# Nanobody variants against the Moorella regulator Xre

The target was Xre, a helix-turn-helix transcriptional regulator from Moorella, and the sequence used may represent a single domain. Its site combined a helix near the N-terminus with helical and loop segments near the C-terminus, bringing hydrophobic and charged side chains together.

Target sequence: MVNFMRNEKMYQLRRERGLTQKKVAMAVGITQSAYAMIERGRRYPRKDTMKKLADFFGLTVDELFFDEN

Starting nanobody (VHH) sequence: EVQLLESGGGLVQPGGSLRLSCAASGFHFSAYGMSWVRQAPGKGPEWVSGIRYYSGKAYYADSVKGRFTISRDNSKNTLYLQMNSLRAEDTAVYYCARIEGFNELMSTDPEYRGQGTLVTVSS

Predicted structure:
Amino acid sequence: MVNFMRNEKMYQLRRERGLTQKKVAMAVGITQSAYAMIERGRRYPRKDTMKKLADFFGLTVDELFFDEN
Amino acid sequence: EVQLLESGGGLVQPGGSLRLSCAASGFHFSAYGMSWVRQAPGKGPEWVSGIRYYSGKAYYADSVKGRFTISRDNSKNTLYLQMNSLRAEDTAVYYCARIEGFNELMSTDPEYRGQGTLVTVSS
């Protein structure tokens, strides 16, 4: 089974900005459940969702999803 | 609540320098990009410069490249704009702004901005 790594960067940014998972999910047009699974590394986002999440957090797709610590 | 407070504006002669400061509070400063937007009398707002929080990369409007330097100090929650070689066309109210997302890096209508600080460049 392909496991995506937990996105620690996205988690920390959401927390630092004081945002709920629901609020981020609404901003990018996905369900809270889908956002939660993406944040925890249980679901790999579609390309369009990756772009929206990266834009939301002020990052490139590479920076949010592919850049290492 | 998000608060942004600009300072350092004033009257300066052409060729002079000023350093603007923006004190930020009410949010995690280090988690957001920041920008400067200016509005000259009788003109629309103009994006001046932006700085990303993640990379620290700075961006400048062509009209200020080589003369202005944006910087930030996350330990003091403060954004700076060093303005050198000032010209009459730099006369404007300068606003500090928080960048909400990557697409707003160069926005002239930011959701959160301060009250502004007036810079007047005049002989």

Numbering is sequential along each chain and follows no antibody scheme. All structures and effects on binding described here were computed, and none was measured.

In the starting model, the binder's CDR1 lay against target Glu16 and Arg17. CDR2 covered the area around target Leu13, Leu59 and Glu63, while CDR3 reached target Arg17, Asp55 and Gly58. Each step applied a mutation to the running best.

## 1. Tyr53Val

The Tyr53Val change was predicted to hurt binding severely. In CDR2, Tyr53 had rested against target Leu13 and Leu59 and hydrogen-bonded to the backbone of Phe57. The valine variant could not be placed reliably, perhaps because this short side chain lacks both the reach of the ring and its hydroxyl. Tyrosine stayed.

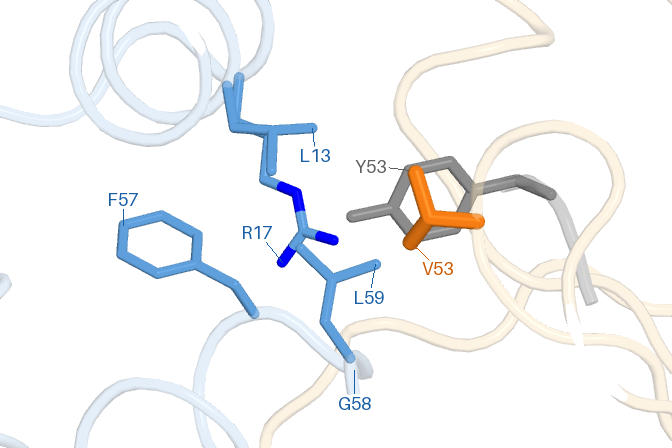
Tyr53Val, with the old side chain in gray, the new one in orange, and target Leu13, Arg17, Phe57, Gly58 and Leu59 in blue. Here and below, any dashes link polar atoms that lie close in one sampled model; the text follows the consensus of the predictions, so the two can differ.

## 2. Tyr54Ala

With Tyr54Ala, the binder was expected to bind far less tightly. This CDR2 tyrosine had hydrogen-bonded to target Lys9 and Asp67 and lain against Lys9, Leu59 and Glu63. A methyl group could probably replace little of that, and no dependable complex emerged. The mutation was dropped.

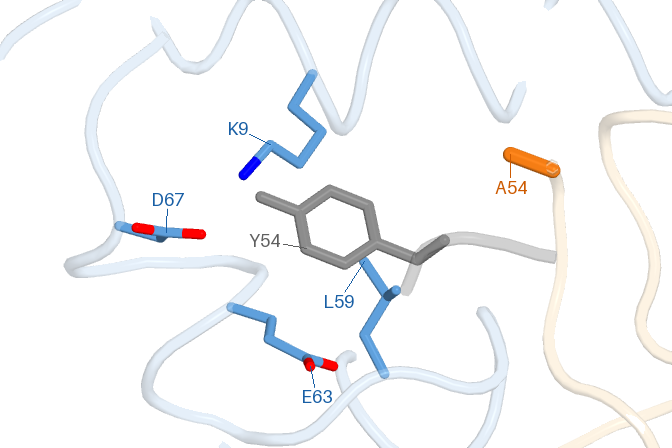
Tyr54Ala laid onto the earlier pose, with target Lys9, Leu59, Glu63 and Asp67.

## 3. Gly101Leu

Variant Gly101Leu was predicted to lower affinity sharply. In CDR3, Gly101 had only grazed target Asp55, Phe56 and Gly58, and leucine left the binding arrangement uncertain. It may have been too bulky for the space between loop and target. The running best was unchanged.

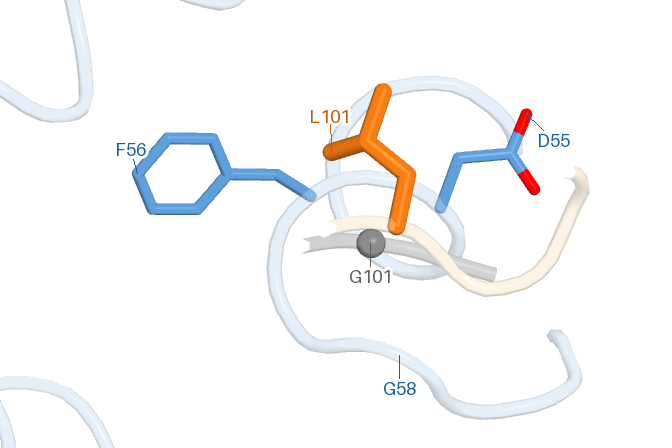
Gly101Leu beside target Asp55, Phe56 and Gly58.

## 4. Tyr53Asp

The Tyr53Asp variant looked like a far worse binder than the running best in the modelling, which found no convincing placement for it. Aspartate would put a small, charged group where the ring had met target Leu13 and Leu59, and burying a charge among leucines is likely to be costly. It was discarded.

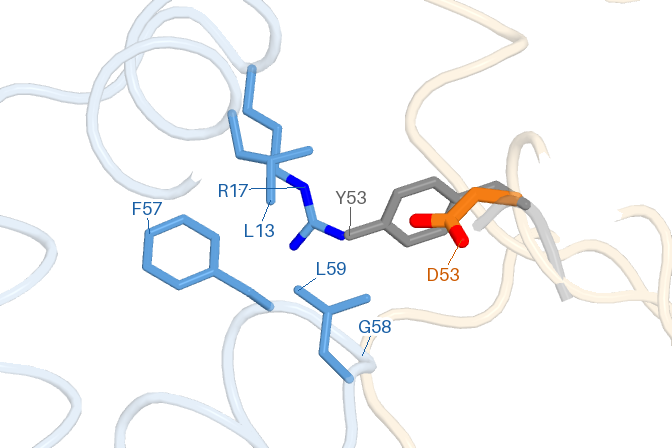
Tyr53Asp laid onto the earlier pose, near target Leu13, Phe57 and Leu59.

## 5. Tyr54Asn

For Tyr54Asn, predicted affinity went far down, and the complex could not be modelled with confidence. Asparagine can form hydrogen bonds, but it was probably too short to span target Lys9 and Asp67, and it had no ring to lay against Leu59. Tyrosine was retained.

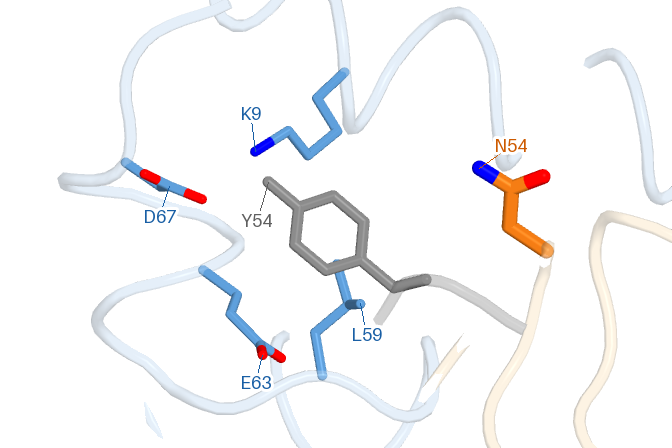
Tyr54Asn superimposed on the earlier pose, with target Lys9, Leu59, Glu63 and Asp67.

## 6. Arg52Leu

With Arg52Leu in place, computed binding fell steeply. Arg52 in CDR2 had formed a salt bridge with target Glu63 and a hydrogen bond to the backbone of Gly58. A leucine side chain can make neither, which may be why no clear binding mode was found. Arginine stayed.

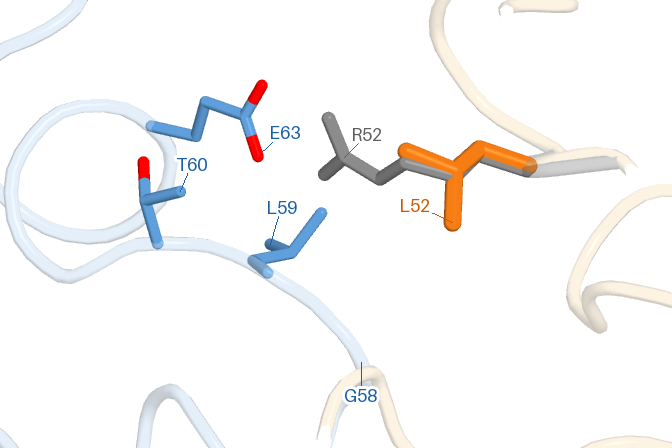
Arg52Leu laid onto the earlier pose, with target Gly58, Leu59, Thr60 and Glu63.

## 7. Glu100Leu

The Glu100Leu change was predicted to hurt binding and was not kept. This CDR3 position hydrogen-bonded to target Arg17 through its backbone both before and after the mutation. Elsewhere, binder Tyr54 lost its hydrogen bond to target Asp67. The effect may therefore have been indirect, through a shift in how the nanobody sat.

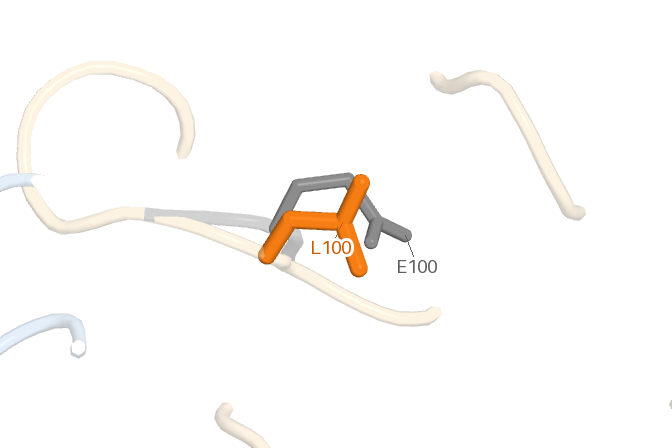
Glu100Leu, with no target residue near enough to be drawn.

## 8. Tyr53Gly

With Tyr53Gly, the binder was expected to bind much less tightly, and its position on the target became uncertain. Glycine left no side chain to cover target Leu13 and Leu59 or to bond with the Phe57 backbone, and it may also have loosened CDR2. The mutation was rejected.

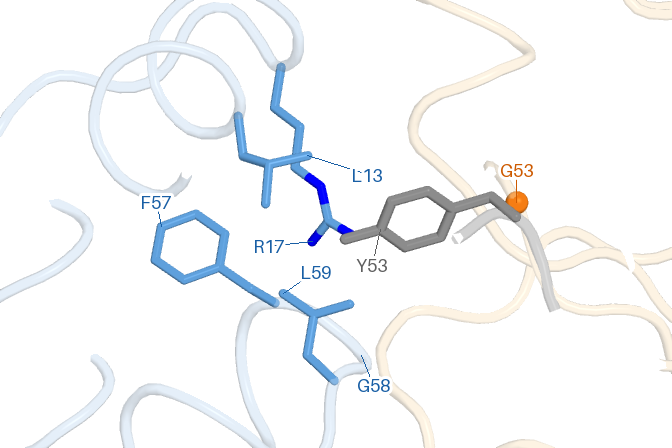
Tyr53Gly superimposed on the earlier pose, near target Leu13, Phe57 and Leu59.

## 9. Arg52Lys

Variant Arg52Lys was computed to lower affinity greatly and gave no trustworthy complex, so the starting design remained the running best. Positive charge alone was apparently insufficient. Arginine's broad guanidinium group had engaged target Glu63 and the Gly58 backbone together, an arrangement that lysine's single amino group may have been unable to reproduce.

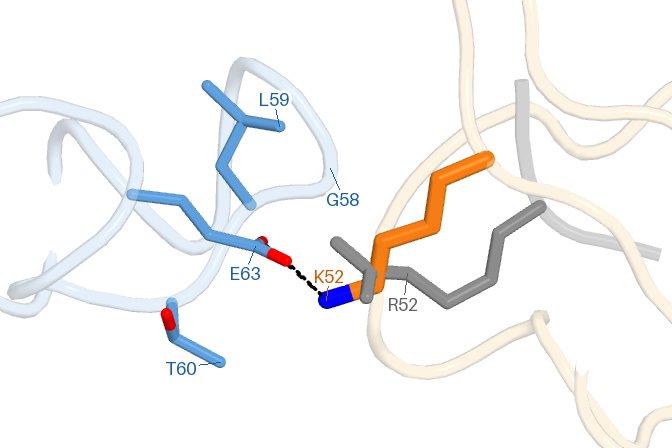
Arg52Lys beside target Gly58, Leu59, Thr60 and Glu63.

## 10. Phe102Leu

The Phe102Leu variant looked like a better binder than the running best in the predictions and replaced it. In CDR3, Phe102 had shared a backbone-to-backbone hydrogen bond with target Asp55 and leaned on Asp55 and Gly58. Leucine kept these contacts, added a hydrogen bond from its backbone to the Asp55 side chain, and extended the packing to target Leu59 and Thr60.

The backbone of binder Asn103 also gained a bond to target Asp55, while that of binder Glu100 lost its bond to target Arg17. The smaller side chain plausibly let the loop settle closer around Asp55.

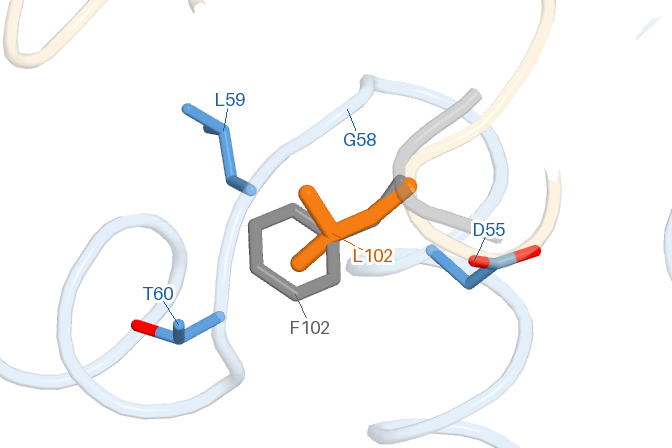
Phe102Leu beside target Asp55, Gly58, Leu59 and Thr60.

## 11. Tyr32Arg

For Tyr32Arg, predicted affinity went down. Tyr32 in CDR1 had rested against target Arg17. The new arginine still touched that residue, but it brought like charges close together, and their repulsion probably accounted for the loss. Tyrosine was retained.

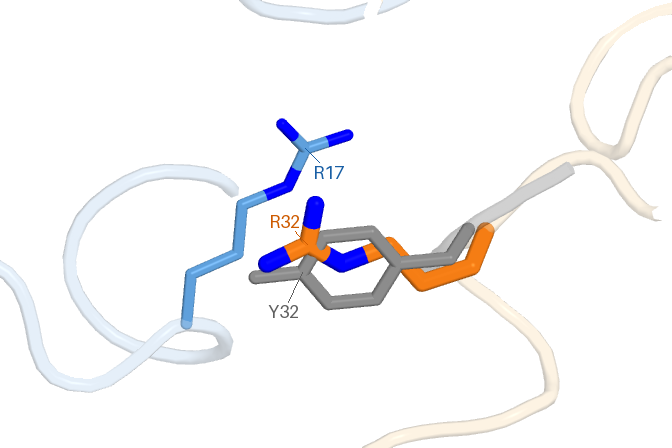
Tyr32Arg beside target Arg17.

## 12. Asn103Ser

With Asn103Ser in place, computed binding rose, and the mutation was carried forward alongside Phe102Leu. Asn103 in CDR3 had touched target Asp55 and hydrogen-bonded to it through its backbone. Serine kept that bond and exchanged the packing for a side-chain hydrogen bond to Asp55. A short hydroxyl donor suits a carboxylate, which seemingly outweighed binder Leu102 no longer packing against the same residue.

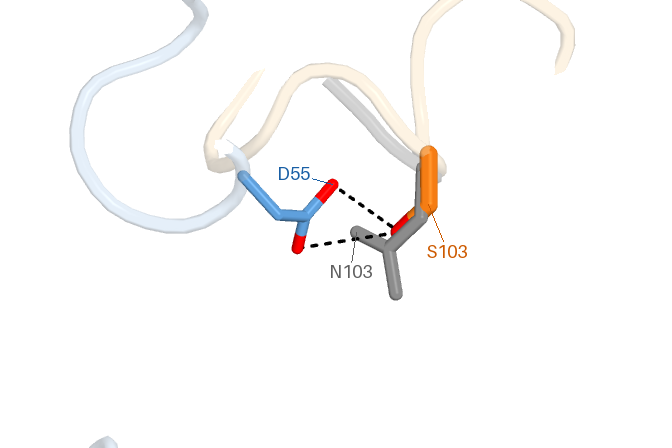
Asn103Ser beside target Asp55.

## 13. Tyr32Asp

The Tyr32Asp change was predicted to hurt binding badly and was dropped. Although aspartate could in principle pair with target Arg17, the variant had no reliable fit to the target. Together with step 11, this suggested that the broad tyrosine ring served Arg17 better than a charge of either sign.

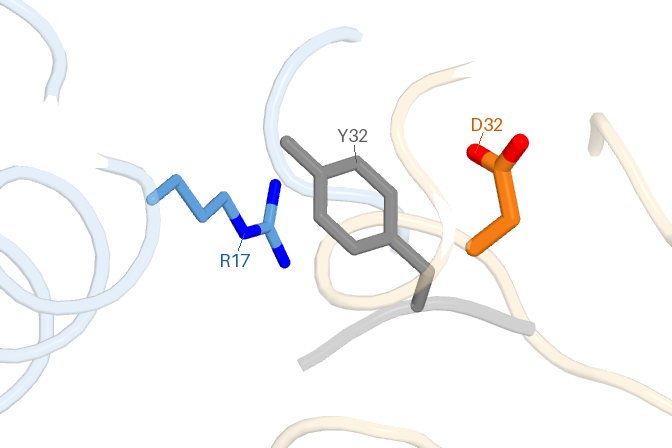
Tyr32Asp beside target Arg17.

## 14. Tyr53Ile

With Tyr53Ile, the binder was expected to bind far less tightly. In the running best, Tyr53 contacted target Leu13 and Gly58 and hydrogen-bonded to the Phe57 backbone. Isoleucine reached target Leu13 and Leu59 but could not supply that bond.

Next to it, binder Tyr54 lost its hydrogen bond to target Lys9 and its packing against Glu63. Binder Leu102 traded packing against target Leu59 for Asp55, and binder Glu100 regained its backbone bond to target Arg17. Hydrophobic contact alone seemed unable to seat CDR2 as tyrosine had, and the mutation was discarded.

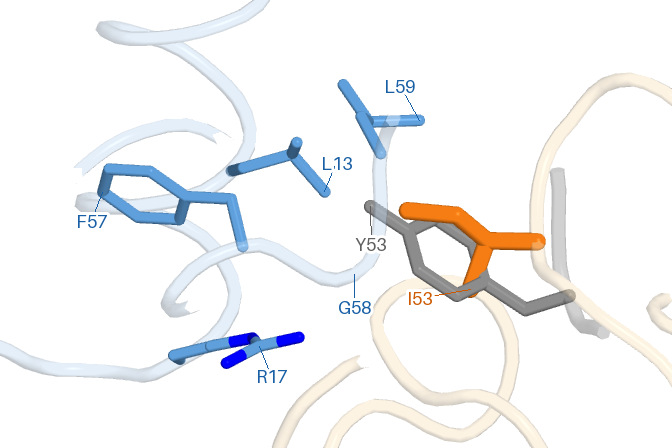
Tyr53Ile among target Leu13, Arg17, Phe57, Gly58 and Leu59.

## 15. Leu102Pro

Variant Leu102Pro was predicted to lower affinity drastically, leaving no well-defined complex. Binder Leu102 had bonded to target Asp55 through its backbone while its side chain lay along Gly58, Leu59 and Thr60. Proline has no backbone NH to donate and restricts loop shape, so it probably disrupted this arrangement. Leucine stayed.

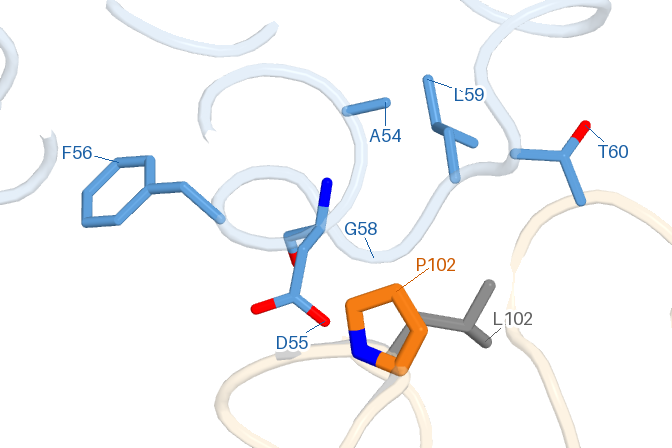
Leu102Pro laid onto the earlier pose, near target Asp55, Gly58, Leu59 and Thr60.

## 16. Gly101Thr

The Gly101Thr variant looked like a better binder than the running best in the modelling and was adopted. Where glycine had only brushed the surface, threonine packed against target Asp55 and Phe56. The contrast with leucine in step 3 suggested room for a compact side chain only, although leucine had been tried before binder positions 102 and 103 changed.

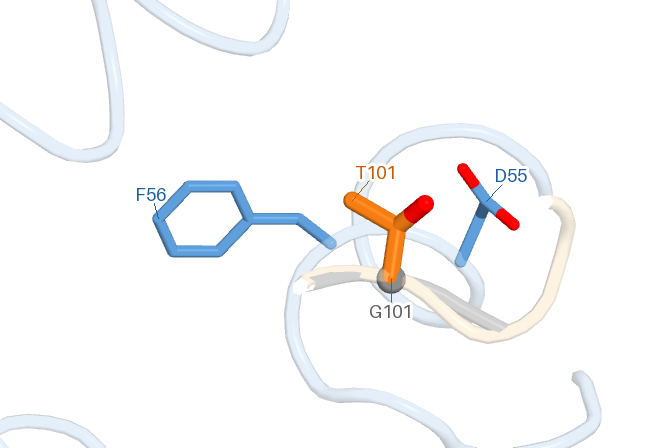
Gly101Thr beside target Asp55 and Phe56.

## 17. Ile99Val

For Ile99Val, predicted affinity stayed about level. Neither residue at this CDR3 position made lasting contact with the target, so shortening the side chain probably left the interface undisturbed. The running best kept isoleucine.

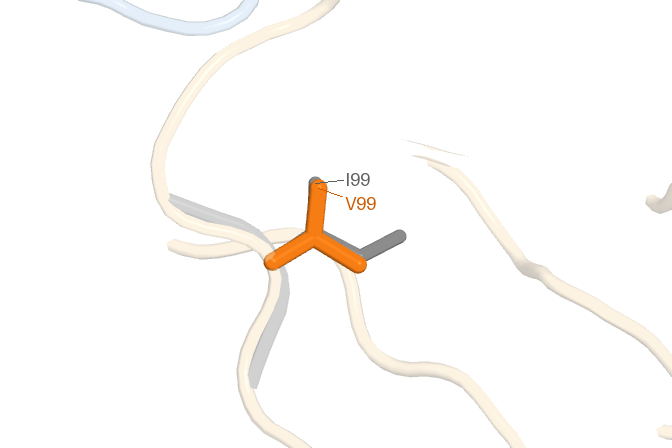
Ile99Val, with no target residue near enough to be drawn.

## Final design and target preferences

The best design combined Gly101Thr, Phe102Leu and Asn103Ser. It was predicted to bind far better than the start, and its interface was modelled with confidence.

Final sequence: EVQLLESGGGLVQPGGSLRLSCAASGFHFSAYGMSWVRQAPGKGPEWVSGIRYYSGKAYYADSVKGRFTISRDNSKNTLYLQMNSLRAEDTAVYYCARIETLSELMSTDPEYRGQGTLVTVSS

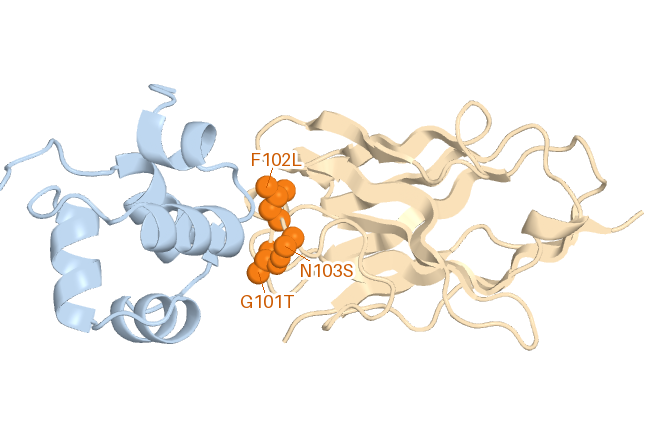
The final complex, with the target in pale blue, the binder in pale orange, and the side chains that differ from the start as orange spheres.

In CDR2, the predictions favored arginine at 52 to link target Glu63 with the Gly58 backbone, and tyrosine at 53 to cover target Leu13, Gly58 and Leu59 while bonding to the Phe57 backbone. They also favored tyrosine at 54, which in the final model hydrogen-bonded to target Lys9, Asp67 and the Asn69 backbone. In CDR1, they preferred tyrosine at 32 against target Arg17. Binder His28 and the Ala31 backbone met target Glu16 and Arg17 respectively, but those positions were never varied.

In CDR3, the predictions favored modestly sized residues fitted along target Asp55 to Thr60: threonine at 101 for packing, leucine at 102 with its backbone free to hydrogen-bond, and serine at 103 as a donor to Asp55. They disfavored non-aromatic replacements at binder positions 53 and 54, lysine or leucine at 52, either charge at 32, leucine at 100 or 101, and proline at 102.